User: How can a small helical binder grip a surface that mixes charged side chains, exposed backbone and greasy patches? The target is a DUF6795 domain-containing protein from Gammaproteobacteria.

Target sequence: MAFGKKFVLCSPFSGAALSSNDQPMPGVVIERRWVWGWNGKQGMDTVTTDSNGHFEFPEVIAAAGTAAFLPHEPDIQQVIRAKMPSGELEIWVASKRNYSLNGELDGRPIQVKCYLDREASADGLLWGTCEEK

Starting minibinder: DEEFDEEEAERLARRVARLMMRRGEREQYRRVFENVDGDDDYFWALAFLRRYYREILEELDPEEARLFKRLLRRHMNRFGRLLARRLREELQ

Advisor: It has to cover nonpolar surface while finding partners for the polar groups it buries. All structures and outcomes here are computed, and no measurement confirms them. Each variant is compared with the reference, the best design so far.

User: What do p.Val32Ile and p.Arg50Met do to the binder?

Advisor: Val32 grazes target Val35, while Arg50 hydrogen-bonds to the target backbone at Val93 and Leu125 and rests on Trp127. The variant ranks far worse, with no reliable pose. Methionine's side chain cannot donate those bonds, a possible cause.

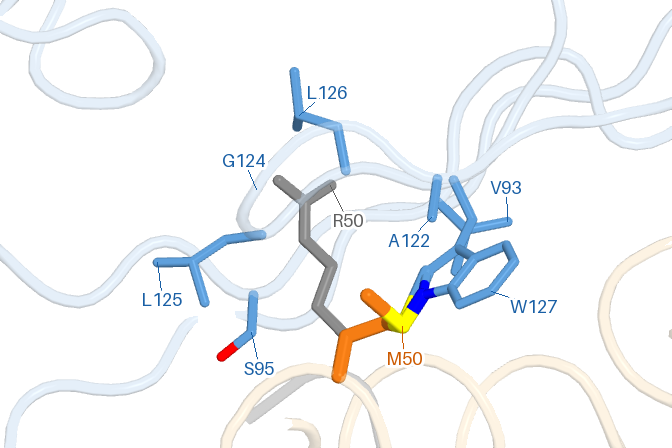
The p.Arg50Met replacement near target Val93, Leu125 and Trp127, with the old side chain gray, the new one orange and target residues blue. These views use one predicted model apiece and draw its polar contacts as dashes; the discussion ignores those that don't recur across predictions.

User: And p.Arg50Gly with p.Leu72Ile?

Advisor: Besides Arg50, this changes Leu72 in helix 4, which touches target Ala122 and shares a backbone hydrogen bond with it. Predicted binding is much weaker, and no convincing complex forms. Glycine removes the side chain and may loosen helix 3, though isoleucine could contribute.

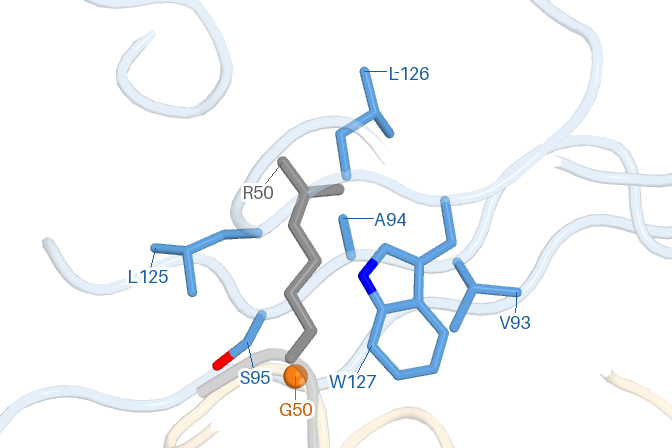
The p.Arg50Gly replacement near target Val93, Leu125 and Trp127.

User: What about p.Arg50Thr with p.Arg73Leu?

Advisor: Arg73 lies against target Asp123, its backbone bonding to Ser121. The pair is far inferior by the score, and its placement is uncertain. Threonine may be too short to reach Arg50's partners.

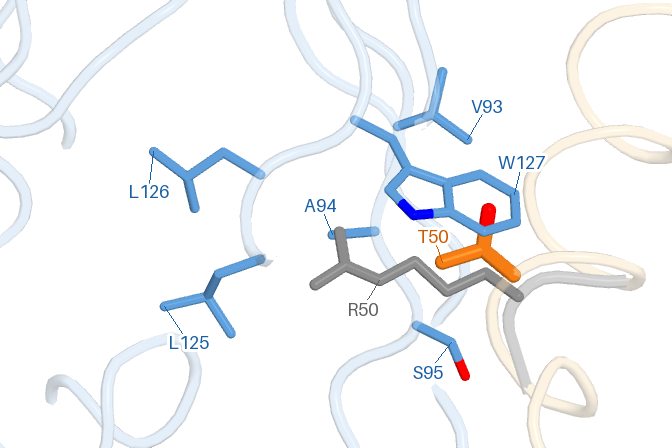
The p.Arg50Thr replacement, overlaid on the earlier design's pose, near target Val93, Leu125 and Trp127.

User: How do p.Tyr42Gly and p.Ala47Ser fare?

Advisor: In helix 3, Tyr42 touches and hydrogen-bonds to target Glu90, and Ala47 meets target Gln77. This variant ranks worse. Ser47 adds hydrogen bonds to Gln77 and the Ala94 backbone, but Gly42 has no lasting contact, a loss that probably outweighs them.

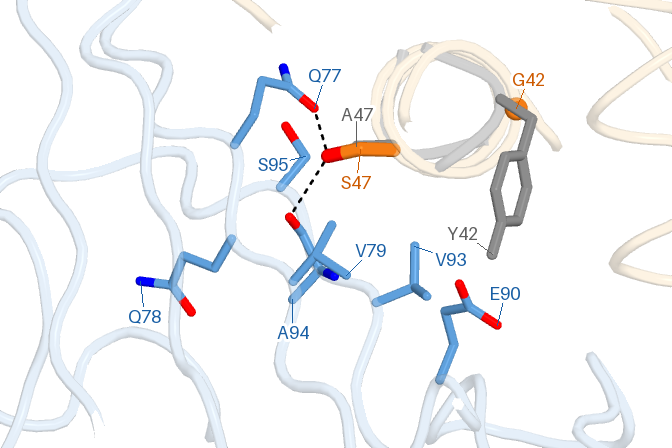
The p.Ala47Ser and p.Tyr42Gly replacements near target Gln77, Glu90 and Ala94.

User: What happens with p.Asp40Arg and p.Trp44Tyr?

Advisor: Loop residue Asp40 forms salt bridges with target Arg33 and Arg81. Trp44 covers target Arg33, Trp34, Val35, Gln77 and Val79. The modelled interaction gets much weaker, leaving no dependable pose. Charge repulsion and a smaller ring are both plausible causes.

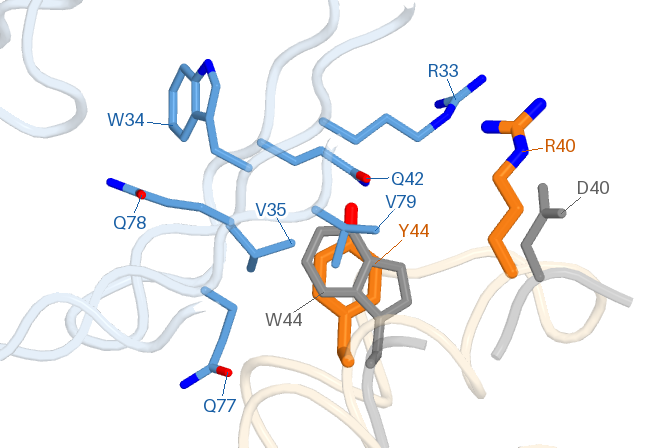
The p.Trp44Tyr and p.Asp40Arg replacements near target Arg33, Val35 and Val79.

User: And p.Trp44Ile with p.Met76Asp?

Advisor: Along with Trp44, this replaces Met76 in helix 5, which lies on the target's Ala120, Ser121 and Ala122. It ranks far worse, without a credible complex. Losing the broad ring or placing a charge against that loop could explain it.

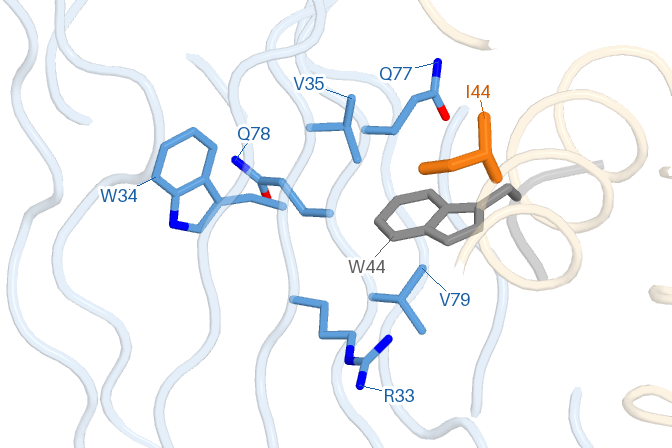
The p.Trp44Ile replacement near target Arg33, Val35 and Val79.

User: What does p.Leu49His do alone?

Advisor: Leu49 leans on target Trp127. The replacement is predicted to weaken binding greatly. Histidine still touches Trp127, but binder Arg51 and Arg73 lose hydrogen bonds to target Pro74 and Ser121. A polar ring may suit this greasy spot poorly.

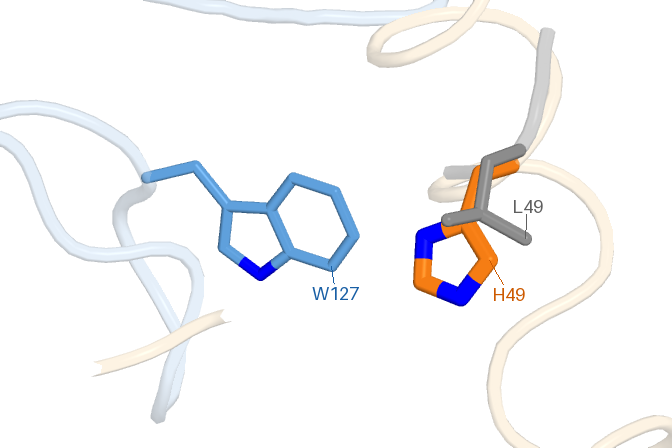
The p.Leu49His replacement beside target Trp127.

User: How about p.Arg23Leu with p.Tyr53Phe?

Advisor: Arg23 in helix 1 has no persistent target contact, and Tyr53 sits on target Trp127. The variant ranks better and becomes the reference. Phe53 keeps that contact, Leu23 makes none, and binder Phe43 now reaches target Glu90. The hydroxyl seems dispensable, but neither replacement can be credited separately.

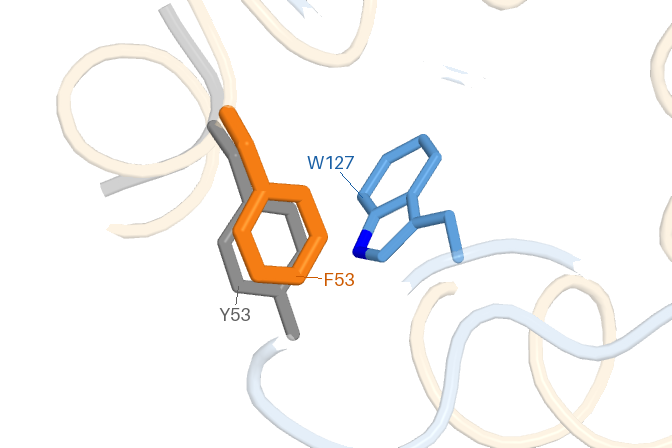
The p.Tyr53Phe replacement beside target Trp127.

User: What about p.Trp44Phe?

Advisor: Trp44 still spans the target patch around Val35 and Val79. The variant is predicted to bind far worse. Phenylalanine touches the same residues, so the contacts alone do not explain this; its smaller ring may cover them less fully.

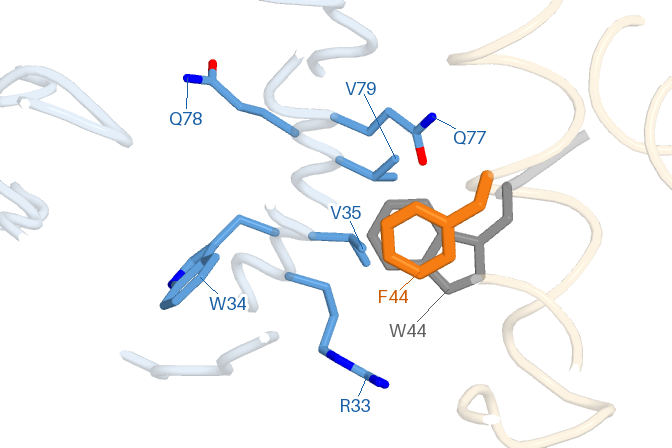
The p.Trp44Phe replacement near target Arg33, Val35 and Val79.

User: And p.Arg50Gln with p.Met76Phe?

Advisor: Here Arg50 touches target Ala94 and Trp127 and bonds to the Leu125 backbone, while Met76 lies along the Ala120 loop. The pair is superior by the score, and both carry forward. Gln50 keeps Trp127 and hydrogen-bonds to the target's Ser95 backbone and, through its own backbone, to Arg97. Phe76 adds target Val93 and Trp127. Long polar reach and broader packing may both help.

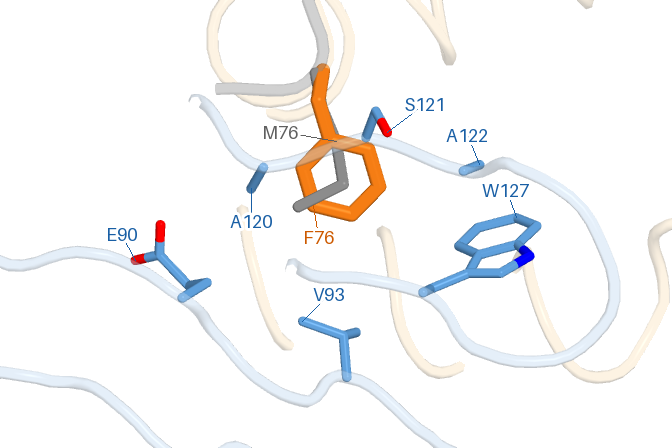
The p.Met76Phe replacement near target Val93, Ala122 and Trp127.

User: What follows from p.Ala47Arg with p.Phe76Met?

Advisor: Ala47 sits against target Gln77, and Phe76 links the Ala120 loop to Val93 and Trp127. The variant ranks far worse and finds no reliable pose. Earlier designs dock with Met76, so crowding by arginine is the likelier cause.

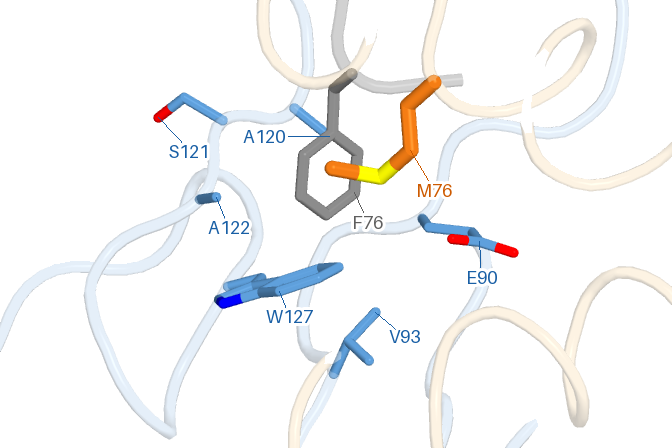
The p.Phe76Met replacement near target Val93, Ala122 and Trp127.

User: And p.Trp44Tyr with p.Phe53Leu?

Advisor: Trp44 now also touches target Gln78, and Phe53 rests on Trp127. The modelled interaction gets weaker. Leu53 retains Trp127, but Tyr44 loses Arg33, Trp34 and Gln78, again suggesting that ring size matters.

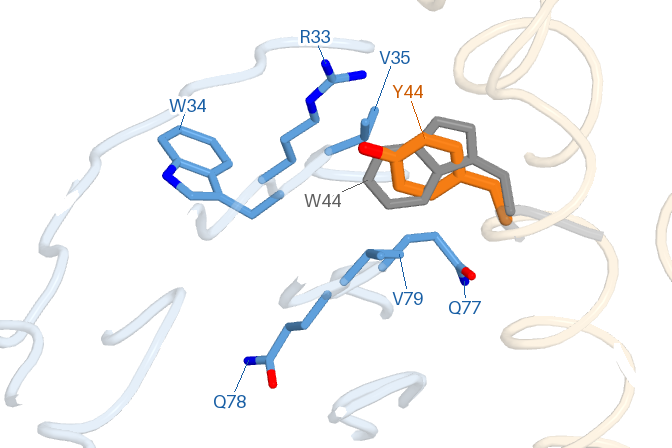
The p.Trp44Tyr replacement near target Arg33, Trp34 and Gln78.

User: What about p.Tyr42Met with p.Phe53Val?

Advisor: Tyr42 holds target Glu90, and Phe53 covers Trp127. This pair is far inferior by the score. Val53 still reaches Trp127, while Met42 makes no steady contact. The missing hydrogen bond probably costs something, as may valine's smaller surface.

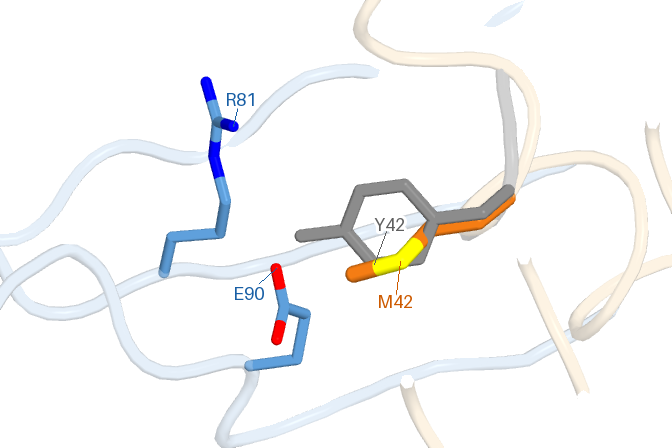
The p.Tyr42Met replacement near target Arg81 and Glu90.

User: How do p.Asn35Arg and p.Leu72Tyr fare?

Advisor: Binder Asn35 in helix 2 bonds through its backbone to target Gln42. Leu72 touches target Ala122 and Trp127. The variant is predicted to bind much worse, with no trustworthy placement. Tyrosine may be too bulky, but its effect is not isolated.

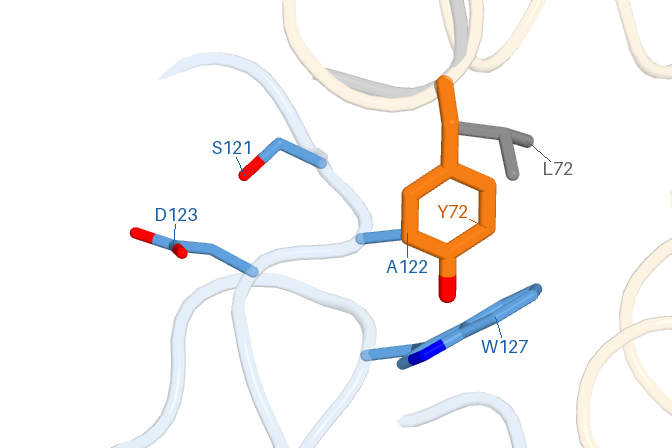
The p.Leu72Tyr replacement, overlaid on the earlier design's pose, near target Ala122 and Trp127.

User: And p.Ala47Phe alone?

Advisor: Ala47 offers only a methyl group to target Gln77. The variant ranks far worse. Phe47 still meets Gln77, but binder Arg31 loses target Trp38 and binder Trp44 loses Gln78, as if the ring pushes the partners apart.

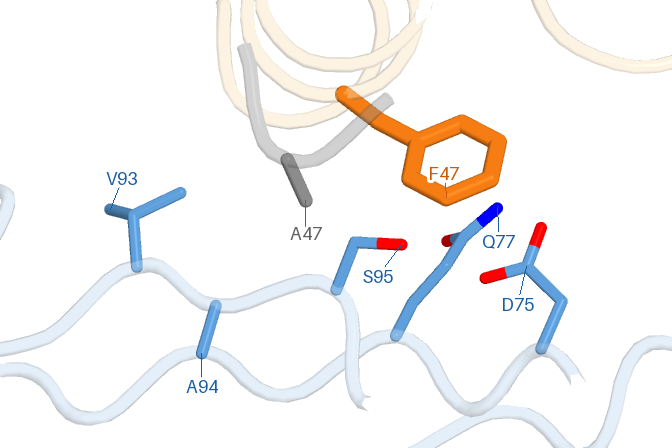
The p.Ala47Phe replacement near target Gln77, Val93 and Ala94.

User: What does p.Phe43Pro do?

Advisor: Phe43, near the start of helix 3, touches target Val79, Arg81 and Glu90. The replacement is predicted to strengthen binding and joins the reference. Proline keeps only Val79 and Glu90, so contacts do not explain the gain. It may steady the helix's first turn, where proline often fits.

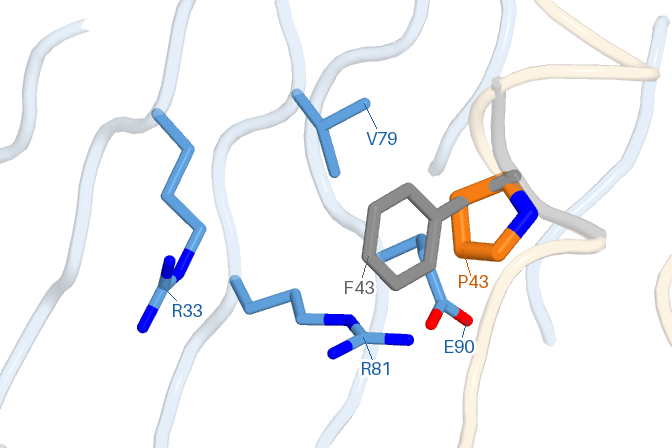
The p.Phe43Pro replacement near target Val79, Arg81 and Glu90.

User: And p.Phe76His?

Advisor: Phe76 currently lies on the target's Ala120 loop and Trp127. The variant ranks worse. Histidine trades that packing for a hydrogen bond to target Glu90, and binder Leu72 loses its backbone bond to Ala122. Nonpolar coverage seems more valuable here.

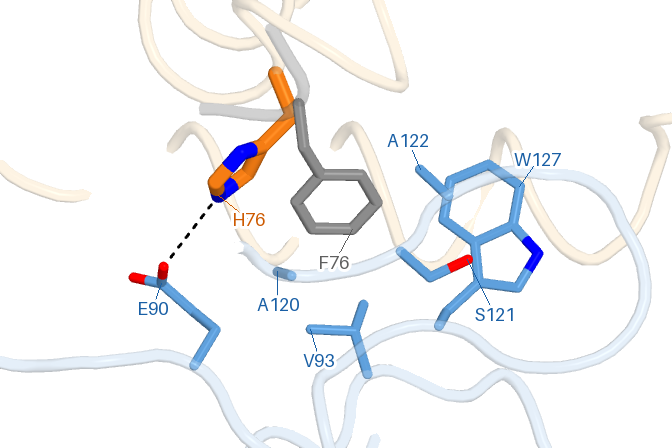
The p.Phe76His replacement near target Glu90, Ala122 and Trp127.

User: What about p.Gln50Leu with p.Leu72Phe?

Advisor: Gln50 bonds to the target's Ser95 backbone and touches Trp127, while Leu72 meets Ala122 and Trp127. The modelled interaction gets far weaker. Leu50 touches target Val93, Leu125, Leu126 and Trp127, and Phe72 keeps its packing, but both replaced residues' hydrogen bonds vanish. Binder Leu49 and Phe53 also leave Trp127. The added grease apparently cannot compensate.

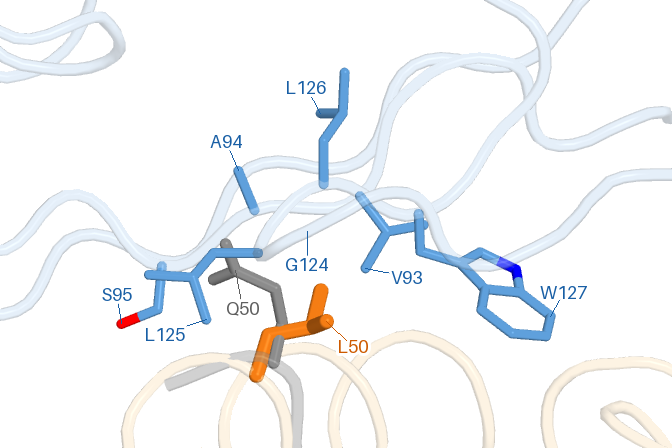
The p.Gln50Leu replacement near target Ser95, Leu125 and Trp127.

User: Which design is best overall?

Advisor: The one carrying p.Arg23Leu, p.Phe43Pro, p.Arg50Gln, p.Tyr53Phe and p.Met76Phe. It ranks far better than the start, with a confidently predicted interface.

Final sequence: DEEFDEEEAERLARRVARLMMRLGEREQYRRVFENVDGDDDYPWALAFLQRYFREILEELDPEEARLFKRLLRRHFNRFGRLLARRLREELQ

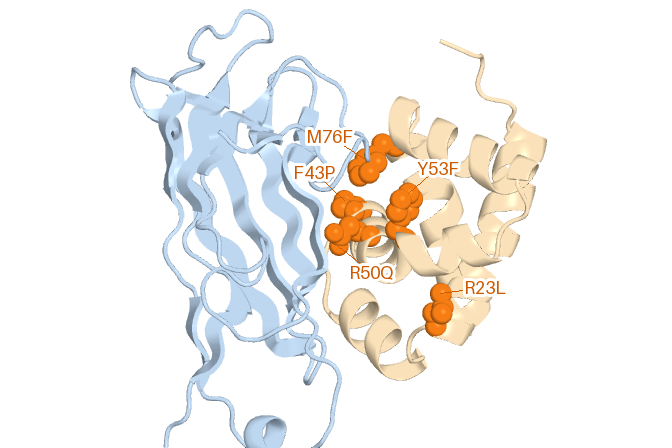
The final complex, with the target pale blue, the binder pale orange and side chains that differ from the start as orange spheres.

User: What does this target want from a binder?

Advisor: The predictions favor binder Trp44 across the target's Val35 and Val79 patch, and nonpolar Leu49, Phe53, Leu72 and Phe76 around target Trp127. They favor a long hydrogen-bond donor at position 50, such as glutamine, a small residue at 47 and proline at 43.

The best model also keeps polar pairings: binder Tyr42 with target Glu90, Asp40 with Arg81, and Arg51 with Asp75, although Arg51 is never varied.

The clearest things to avoid are a smaller ring at 44, bulk at 47 and histidine at 49 or 76. Short or nonpolar residues at 50, charge reversal at 40 and replacing Tyr42 or Leu72 also look unfavorable, though that evidence comes only from paired replacements.